Variants of a minibinder against alkylmercury lyase

The target was alkylmercury lyase from Streptomycetaceae.

Target sequence: MEIELWVVPDCPNQQLAEEQLRQALDDAGLPTTGFTTRVIADETEAERSGFTGSPTILINGHDPFAEPDATPSLTCRLYRTPDGLARAPDADLLRHALEDARRS

Starting binder sequence: SFEEEVEKIFLENDKATIERKKGKVKAQLDIKLTKEELEKKVENKIRLYKDKVKERLGIDAKIKVSLTPKDYLKVIVKRQ

All structures and outcomes described here were computed from predicted models of the binding interface, and none was measured.

Mutant 1. Relative to the starting design, which served as the first incumbent, E43Y was predicted to reduce binding. Binder E43, in helix 2, had formed a salt bridge with target R80, and with tyrosine in its place the binder could not be positioned reliably. The neutral ring probably made a poor substitute for a carboxylate facing arginine.

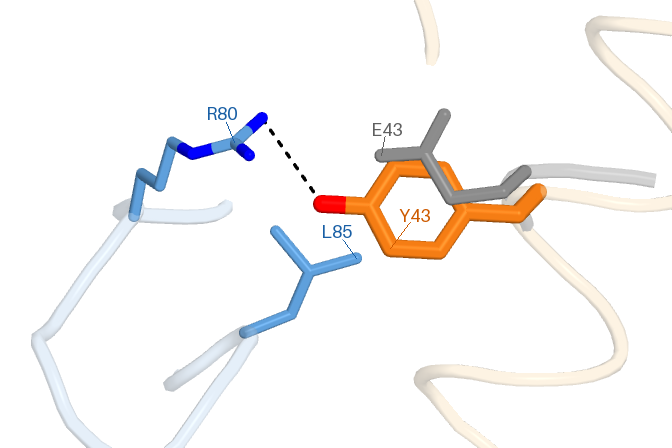
E43Y beside target R80 and L85, with the old side chain in gray, the new one in orange and the target's residues in blue. Here and below, any dashes link polar atoms that lie close in one sampled model; the discussion ignores those that don't recur across predictions.

Mutant 2. With L67K present, the binder's modelled hold on the target loosened greatly. Binder L67, in strand 4, had shared a main-chain hydrogen bond with target C76 while its side chain lay against target L78 and R87. The mutant had no dependable binding geometry. A positive charge was presumably unwelcome between a leucine and an arginine, and the incumbent was kept.

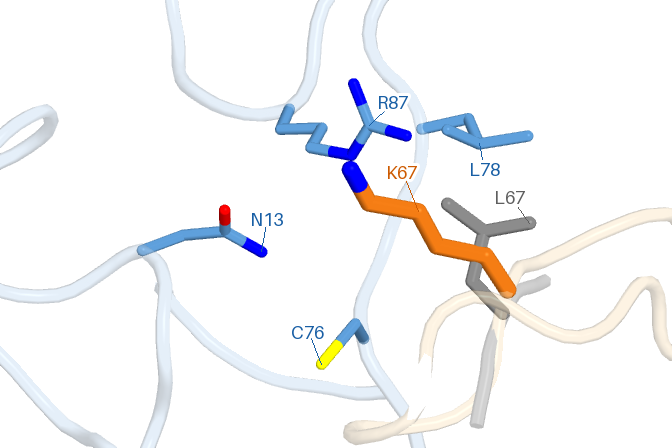
L67K, superimposed on the earlier design's pose, with target N13, C76, L78 and R87.

Mutant 3. The D71G mutant's predicted affinity for the target decreased. Binder D71, in strand 5, had been salt-bridged to target R87, and the placement of the glycine mutant was uncertain. Glycine removed the charged partner of that arginine, which was the simplest explanation, although it may also have made the strand more flexible.

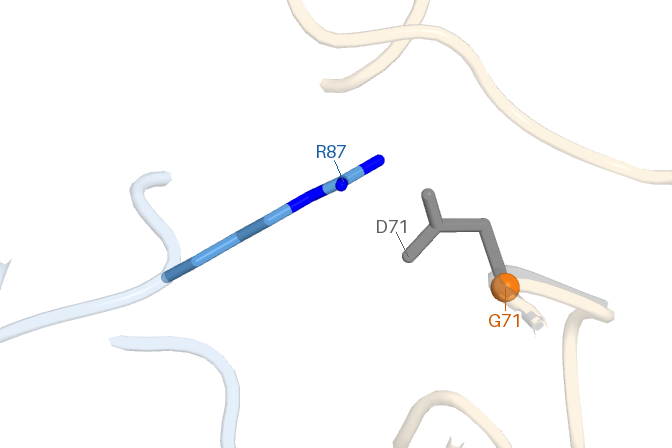
D71G and target R87.

Mutant 4. K62L yielded a binder computed to be about equivalent to the incumbent. Binder K62, in strand 4, had only grazed target D69, whereas leucine rested against it. The closer contact brought no evident benefit, perhaps because an aspartate offers little nonpolar surface to bury. The replacement was not carried forward.

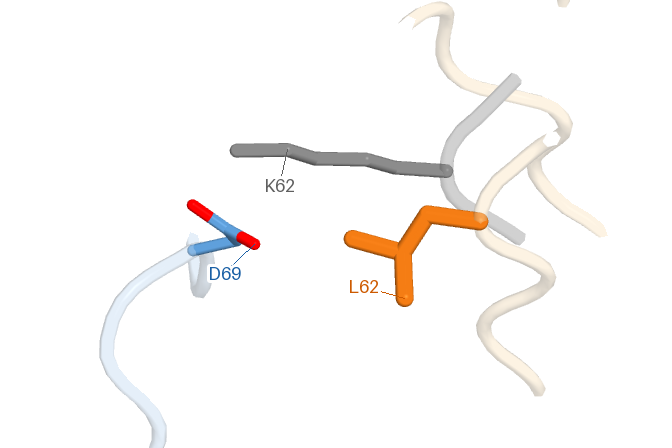
K62L next to target D69.

Mutant 5. The prediction for D71W was affinity-reducing. Tryptophan could not reproduce the salt bridge from binder D71 to target R87, and no trustworthy bound arrangement emerged. Since both the smallest and the largest residue had fared worse than aspartate, the missing negative charge was a likelier common cause than side-chain size.

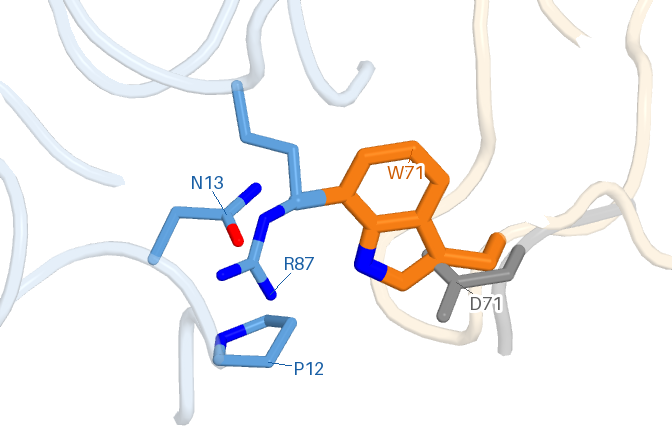
D71W with target P12, N13 and R87.

Mutant 6. K64Q was predicted to strengthen binding greatly. Binder K64, in strand 4, had formed salt bridges with target E67 and D69. Glutamine instead settled against target A70 and T71 and hydrogen-bonded to the T71 backbone. Elsewhere, binder P69 gained contact with target C76, and binder I76 with target T71. The shorter, neutral amide apparently allowed a closer fit to this target loop, which was worth more than charge pairs that may have been screened by water. This mutant became the incumbent.

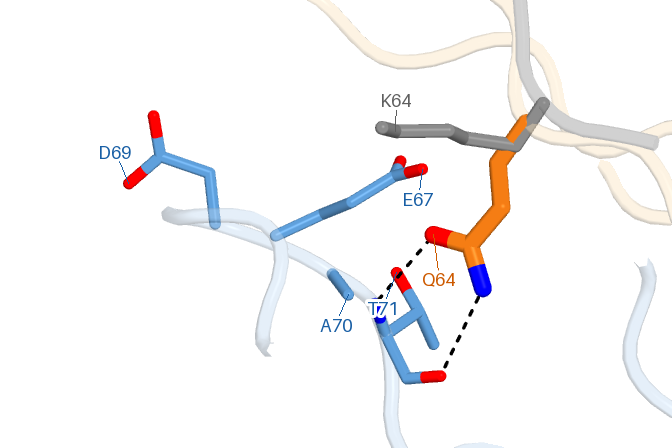
K64Q with target E67, D69, A70 and T71.

Mutant 7. The computed effect of K24D, relative to the new incumbent, was to reduce binding. At binder position 24, in strand 2, lysine and aspartate alike made only glancing contact with target T71. A salt bridge even appeared between binder K21 and target E47, so the contacts did not explain the loss.

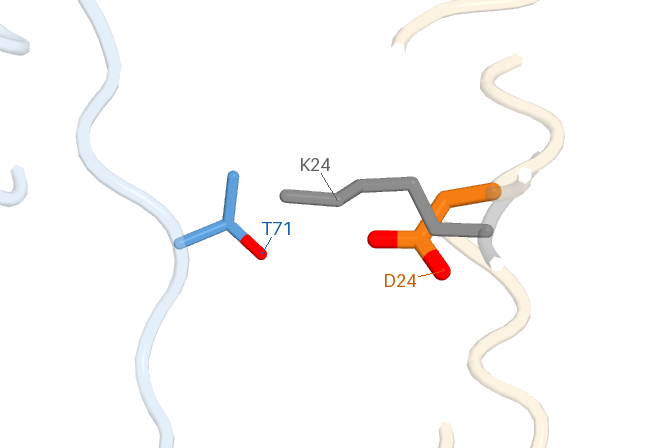
K24D near target T71.

Mutant 8. With E43Q/I76H in place, the binder's hold on the target was expected to loosen. Glutamine at binder position 43 gave up the salt bridge to target R80 and merely brushed that residue and target L85. Histidine at binder position 76, in strand 5, still lay against target T71, as isoleucine had. The lost charge pair agreed with the result for E43Y, but a cost from the more polar histidine could not be excluded.

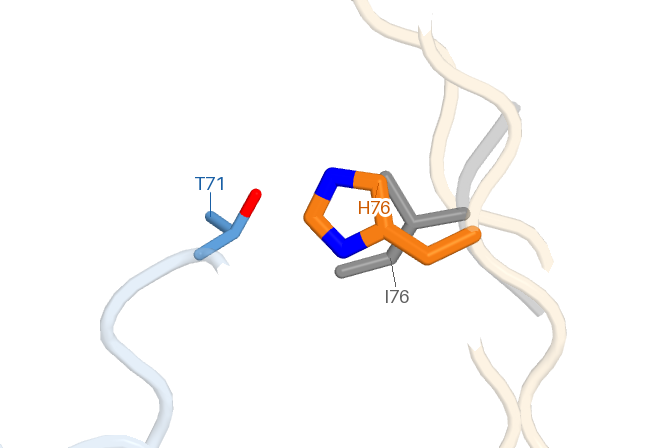
I76H beside target T71.

Mutant 9. The modelled affinity of the L38Q/S66M mutant decreased sharply. Binder L38, in helix 2, had nestled against target L78 and L85, while binder S66, in strand 4, had touched and hydrogen-bonded to target T75. The mutant could not be placed with confidence. One replacement put a polar amide at a hydrophobic patch and the other exchanged a small hydroxyl for a long nonpolar chain, so either or both could have been responsible.

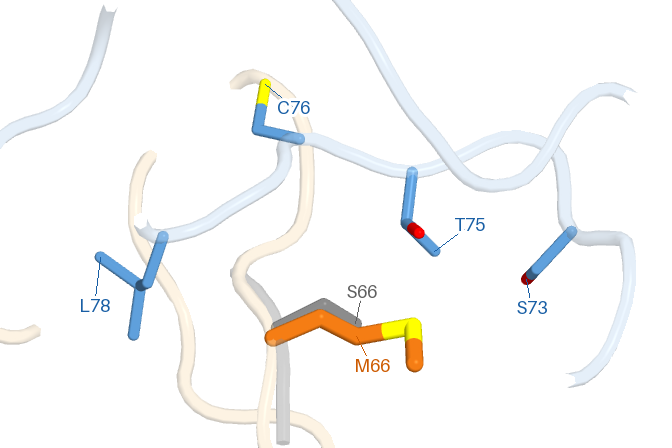
S66M with target S73, T75, C76 and L78.

Mutant 10. Applied to the incumbent, I46Y yielded a much looser predicted binder. Binder I46, in helix 2, had made no consistent contact with the target, yet the tyrosine mutant lacked a well-defined bound position. No lost contact of I46 could account for this. The larger ring might have crowded the interface or disturbed the binder's own packing.

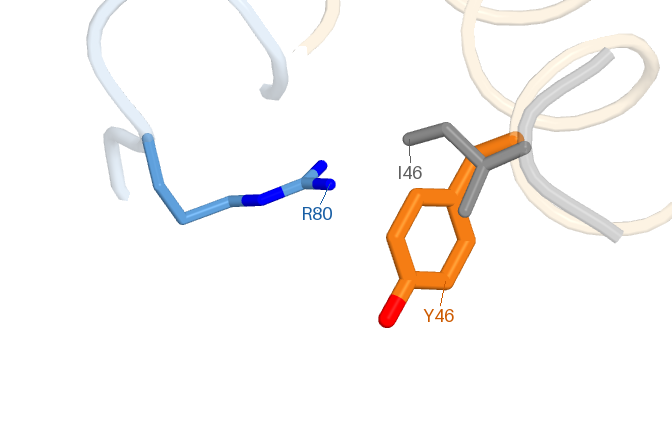
I46Y and target R80.

Mutant 11. E39W/L67Q was computed to be strongly affinity-reducing. In the incumbent, E39 of helix 2 formed a salt bridge with target R80, lay against target G84 and L85, and hydrogen-bonded to the L85 backbone. Tryptophan lost the polar interactions and rested on target D83 and G84. Binder Q67 kept the main-chain bond to target C76 and the contact with target L78, and added a hydrogen bond to target R87. Binder V65 also reached target L78, but binder L38 parted from target L85. Both the missing carboxylate and the added polarity at position 67 were plausible costs, and they could not be separated.

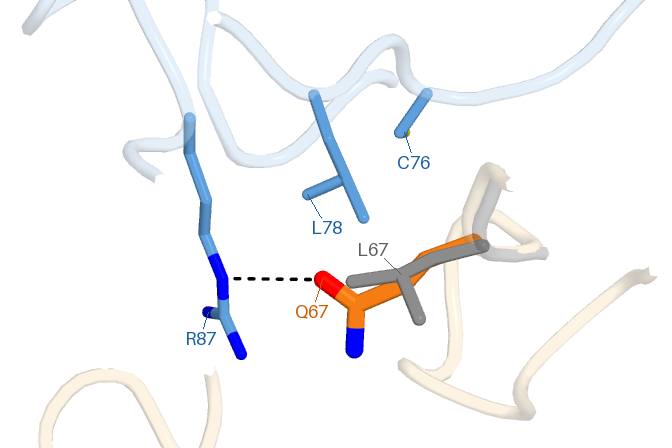
L67Q with target C76, L78 and R87.

Mutant 12. K24S/E39V was predicted to weaken binding. Serine at binder position 24 lost even the marginal contact that lysine had made with target T71. Valine at binder position 39 still touched target L85 but could neither bond to its backbone through the side chain nor pair with target R80. Binder E43 gained contact with target L85 as binder L38 lost it, and binder I76 left target T71. The result again suggested a preference for glutamate at position 39, without isolating it.

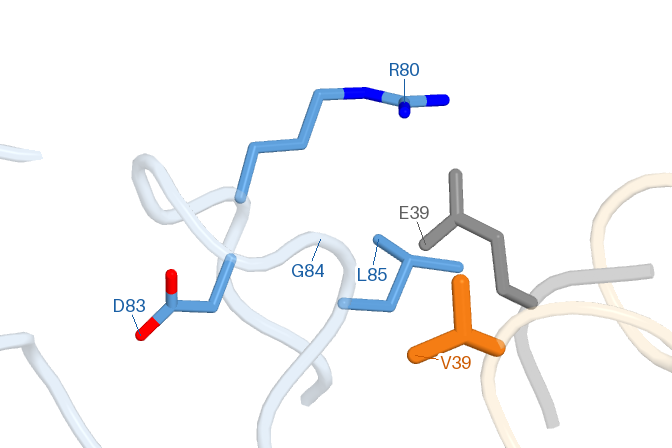
E39V with target R80, D83, G84 and L85.

Mutant 13. What Q64Y did to predicted binding was reduce it severely. Binder Q64 had fitted against target A70 and T71 and bonded to the T71 backbone, whereas tyrosine only skimmed target D69. The contact between binder I76 and target T71 also disappeared. Together with the earlier comparison to lysine, this suggested that the loop favored the particular reach and hydrogen bonding of glutamine, and that removing the positive charge was not sufficient.

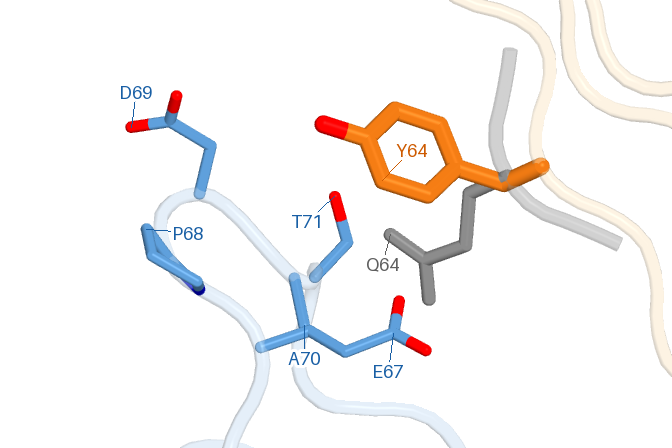
Q64Y alongside target residues E67 through T71.

Mutant 14. When L67P was present, the binder's computed hold on the target loosened. Proline retained the main-chain hydrogen bond to target C76, presumably through its carbonyl, and touched target C76, L78 and R87. Binder K26 gained salt bridges to target E43 and E47, and binder P69 met target V8. However, binder E39 lost its bond to the target L85 backbone, and binder Q64 lost contact with target A70. Proline, which is poorly suited to strands, may have shifted the binder enough to outweigh the new contacts.

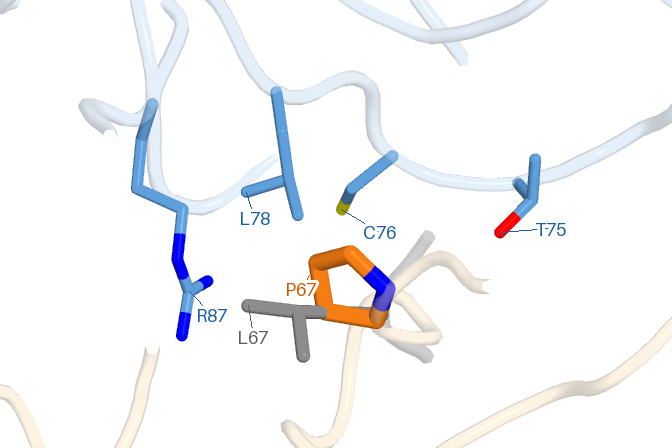
L67P with target T75, C76, L78 and R87.

Mutant 15. The P69Y mutant's expected affinity for the target decreased. Binder P69, in a loop, had rested on target C76, and tyrosine reached instead to target V8 and P12. These contacts evidently did not compensate, whether because the one with C76 mattered more or because the rigid proline had helped to shape the binder's loop.

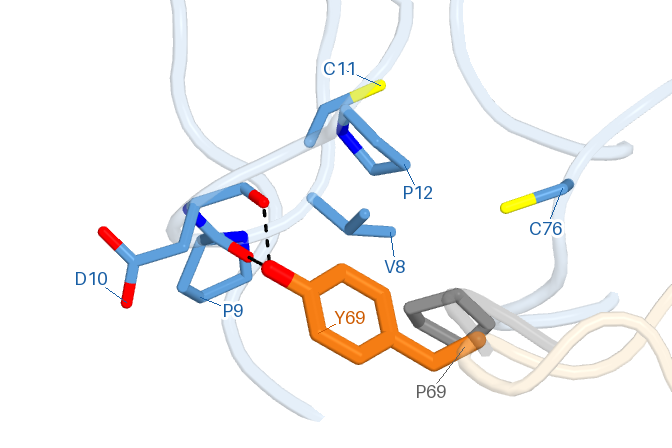
P69Y with target residues V8 through P12 and C76.

Mutant 16. K24Y, applied to the incumbent, yielded a tighter binder in the predictions. Where binder K24 had scarcely reached target T71, tyrosine packed against it. Binder K26 also gained a salt bridge to target E43, and the backbone of binder L67 gained a hydrogen bond to target T75. The broad ring probably offered the threonine a packing surface that lysine, aspartate and serine had not. This mutant, carrying K24Y/K64Q, became the incumbent.

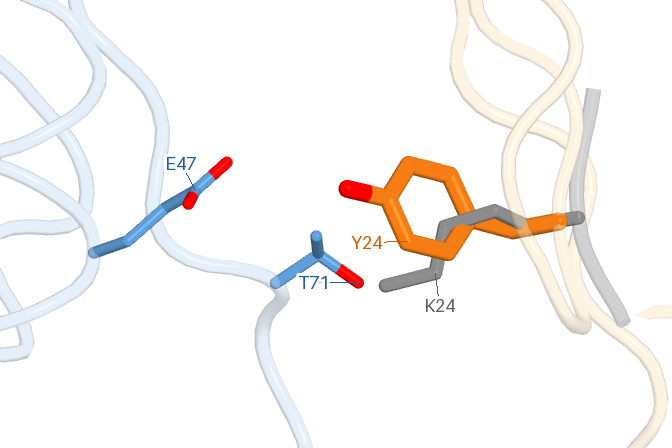
K24Y with target E47 and T71.

Mutant 17. The prediction for T68I was strongly affinity-reducing. Binder T68, in strand 4, had made only slight contact with target C76, and isoleucine made similarly slight contact with target T75. The larger changes lay elsewhere. Binder E39 lost its bond to the target L85 backbone, and target T75 lost both the packing of binder S66 and the bond from the binder L67 backbone, although binder K74 gained a hydrogen bond to target S73. The replacement appeared to act indirectly, perhaps by altering how the strand was seated.

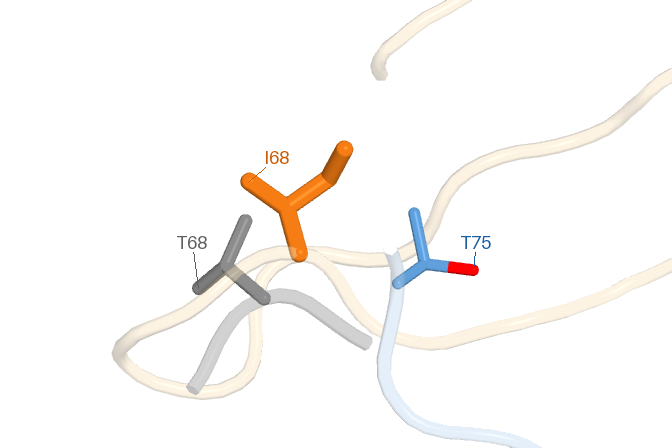
T68I near target T75.

Mutant 18. L33V/K74V was predicted to strengthen binding. At binder position 33, in strand 3, valine hardly touched target R87, like leucine before it. At binder position 74, in strand 5, valine kept the packing against target T75 but gave up lysine's hydrogen bond to the target L74 backbone. Binder S66 no longer packed against target T75, the binder L67 backbone lost its bond to that residue, and binder K78 lost its bond to target T71. These losses did not explain the gain. Valine favors strand conformations and may have steadied the binder's sheet, but neither replacement could be credited alone. Both were carried forward.

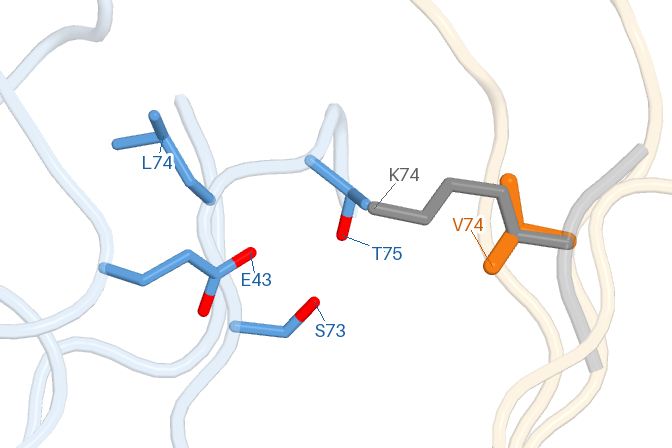
K74V with target E43, S73, L74 and T75.

The best design overall carried K24Y/L33V/K64Q/K74V. It was predicted to bind far better than the starting design, and its interface was modelled with confidence.

Final binder sequence: SFEEEVEKIFLENDKATIERKKGYVKAQLDIKVTKEELEKKVENKIRLYKDKVKERLGIDAKIQVSLTPKDYLVVIVKRQ

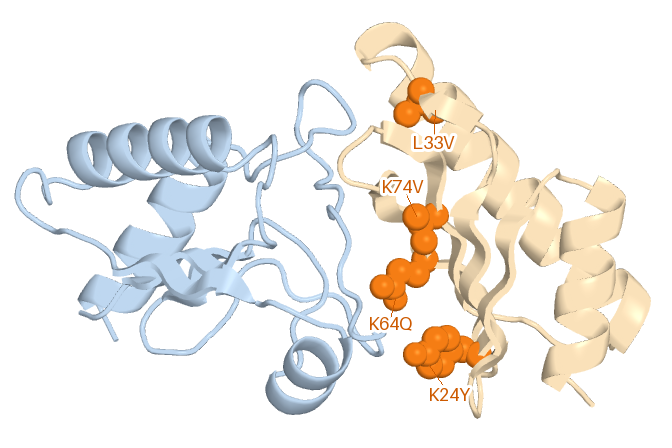
The final complex, with the target in pale blue, the binder in pale orange and the side chains that differ from the start as orange spheres.

The predictions favored a binder that lay closely along the target's loop residues from P68 to R87. At the center, binder L67 paired its backbone with target C76 and supplied a nonpolar side chain to target L78. Binder L38 and V42 covered target L78 and L85, binder P69 rested on target C76, and binder S66 and V74 offered target T75 a hydrogen bond and a packing surface, respectively. Around target T71, the preferred binder residues were a glutamine at position 64, bonded to the target backbone, and a tyrosine at position 24, with I76 alongside.

Acidic side chains were favored opposite the target's arginines, with binder E39 and E43 facing R80 and binder D71 facing R87. The evidence for E39, like that for L38, S66, V74 and I76, came only from paired replacements, and V42 was never varied. The predictions argued against neutralizing those acids, placing lysine or proline at binder position 67, introducing tyrosine at positions 46, 64 or 69, or using aspartate at position 24 or isoleucine at position 68. New contacts alone were a poor guide: the models favored a close fit to the target's loop, even where it cost the salt bridges of a lysine at binder position 64.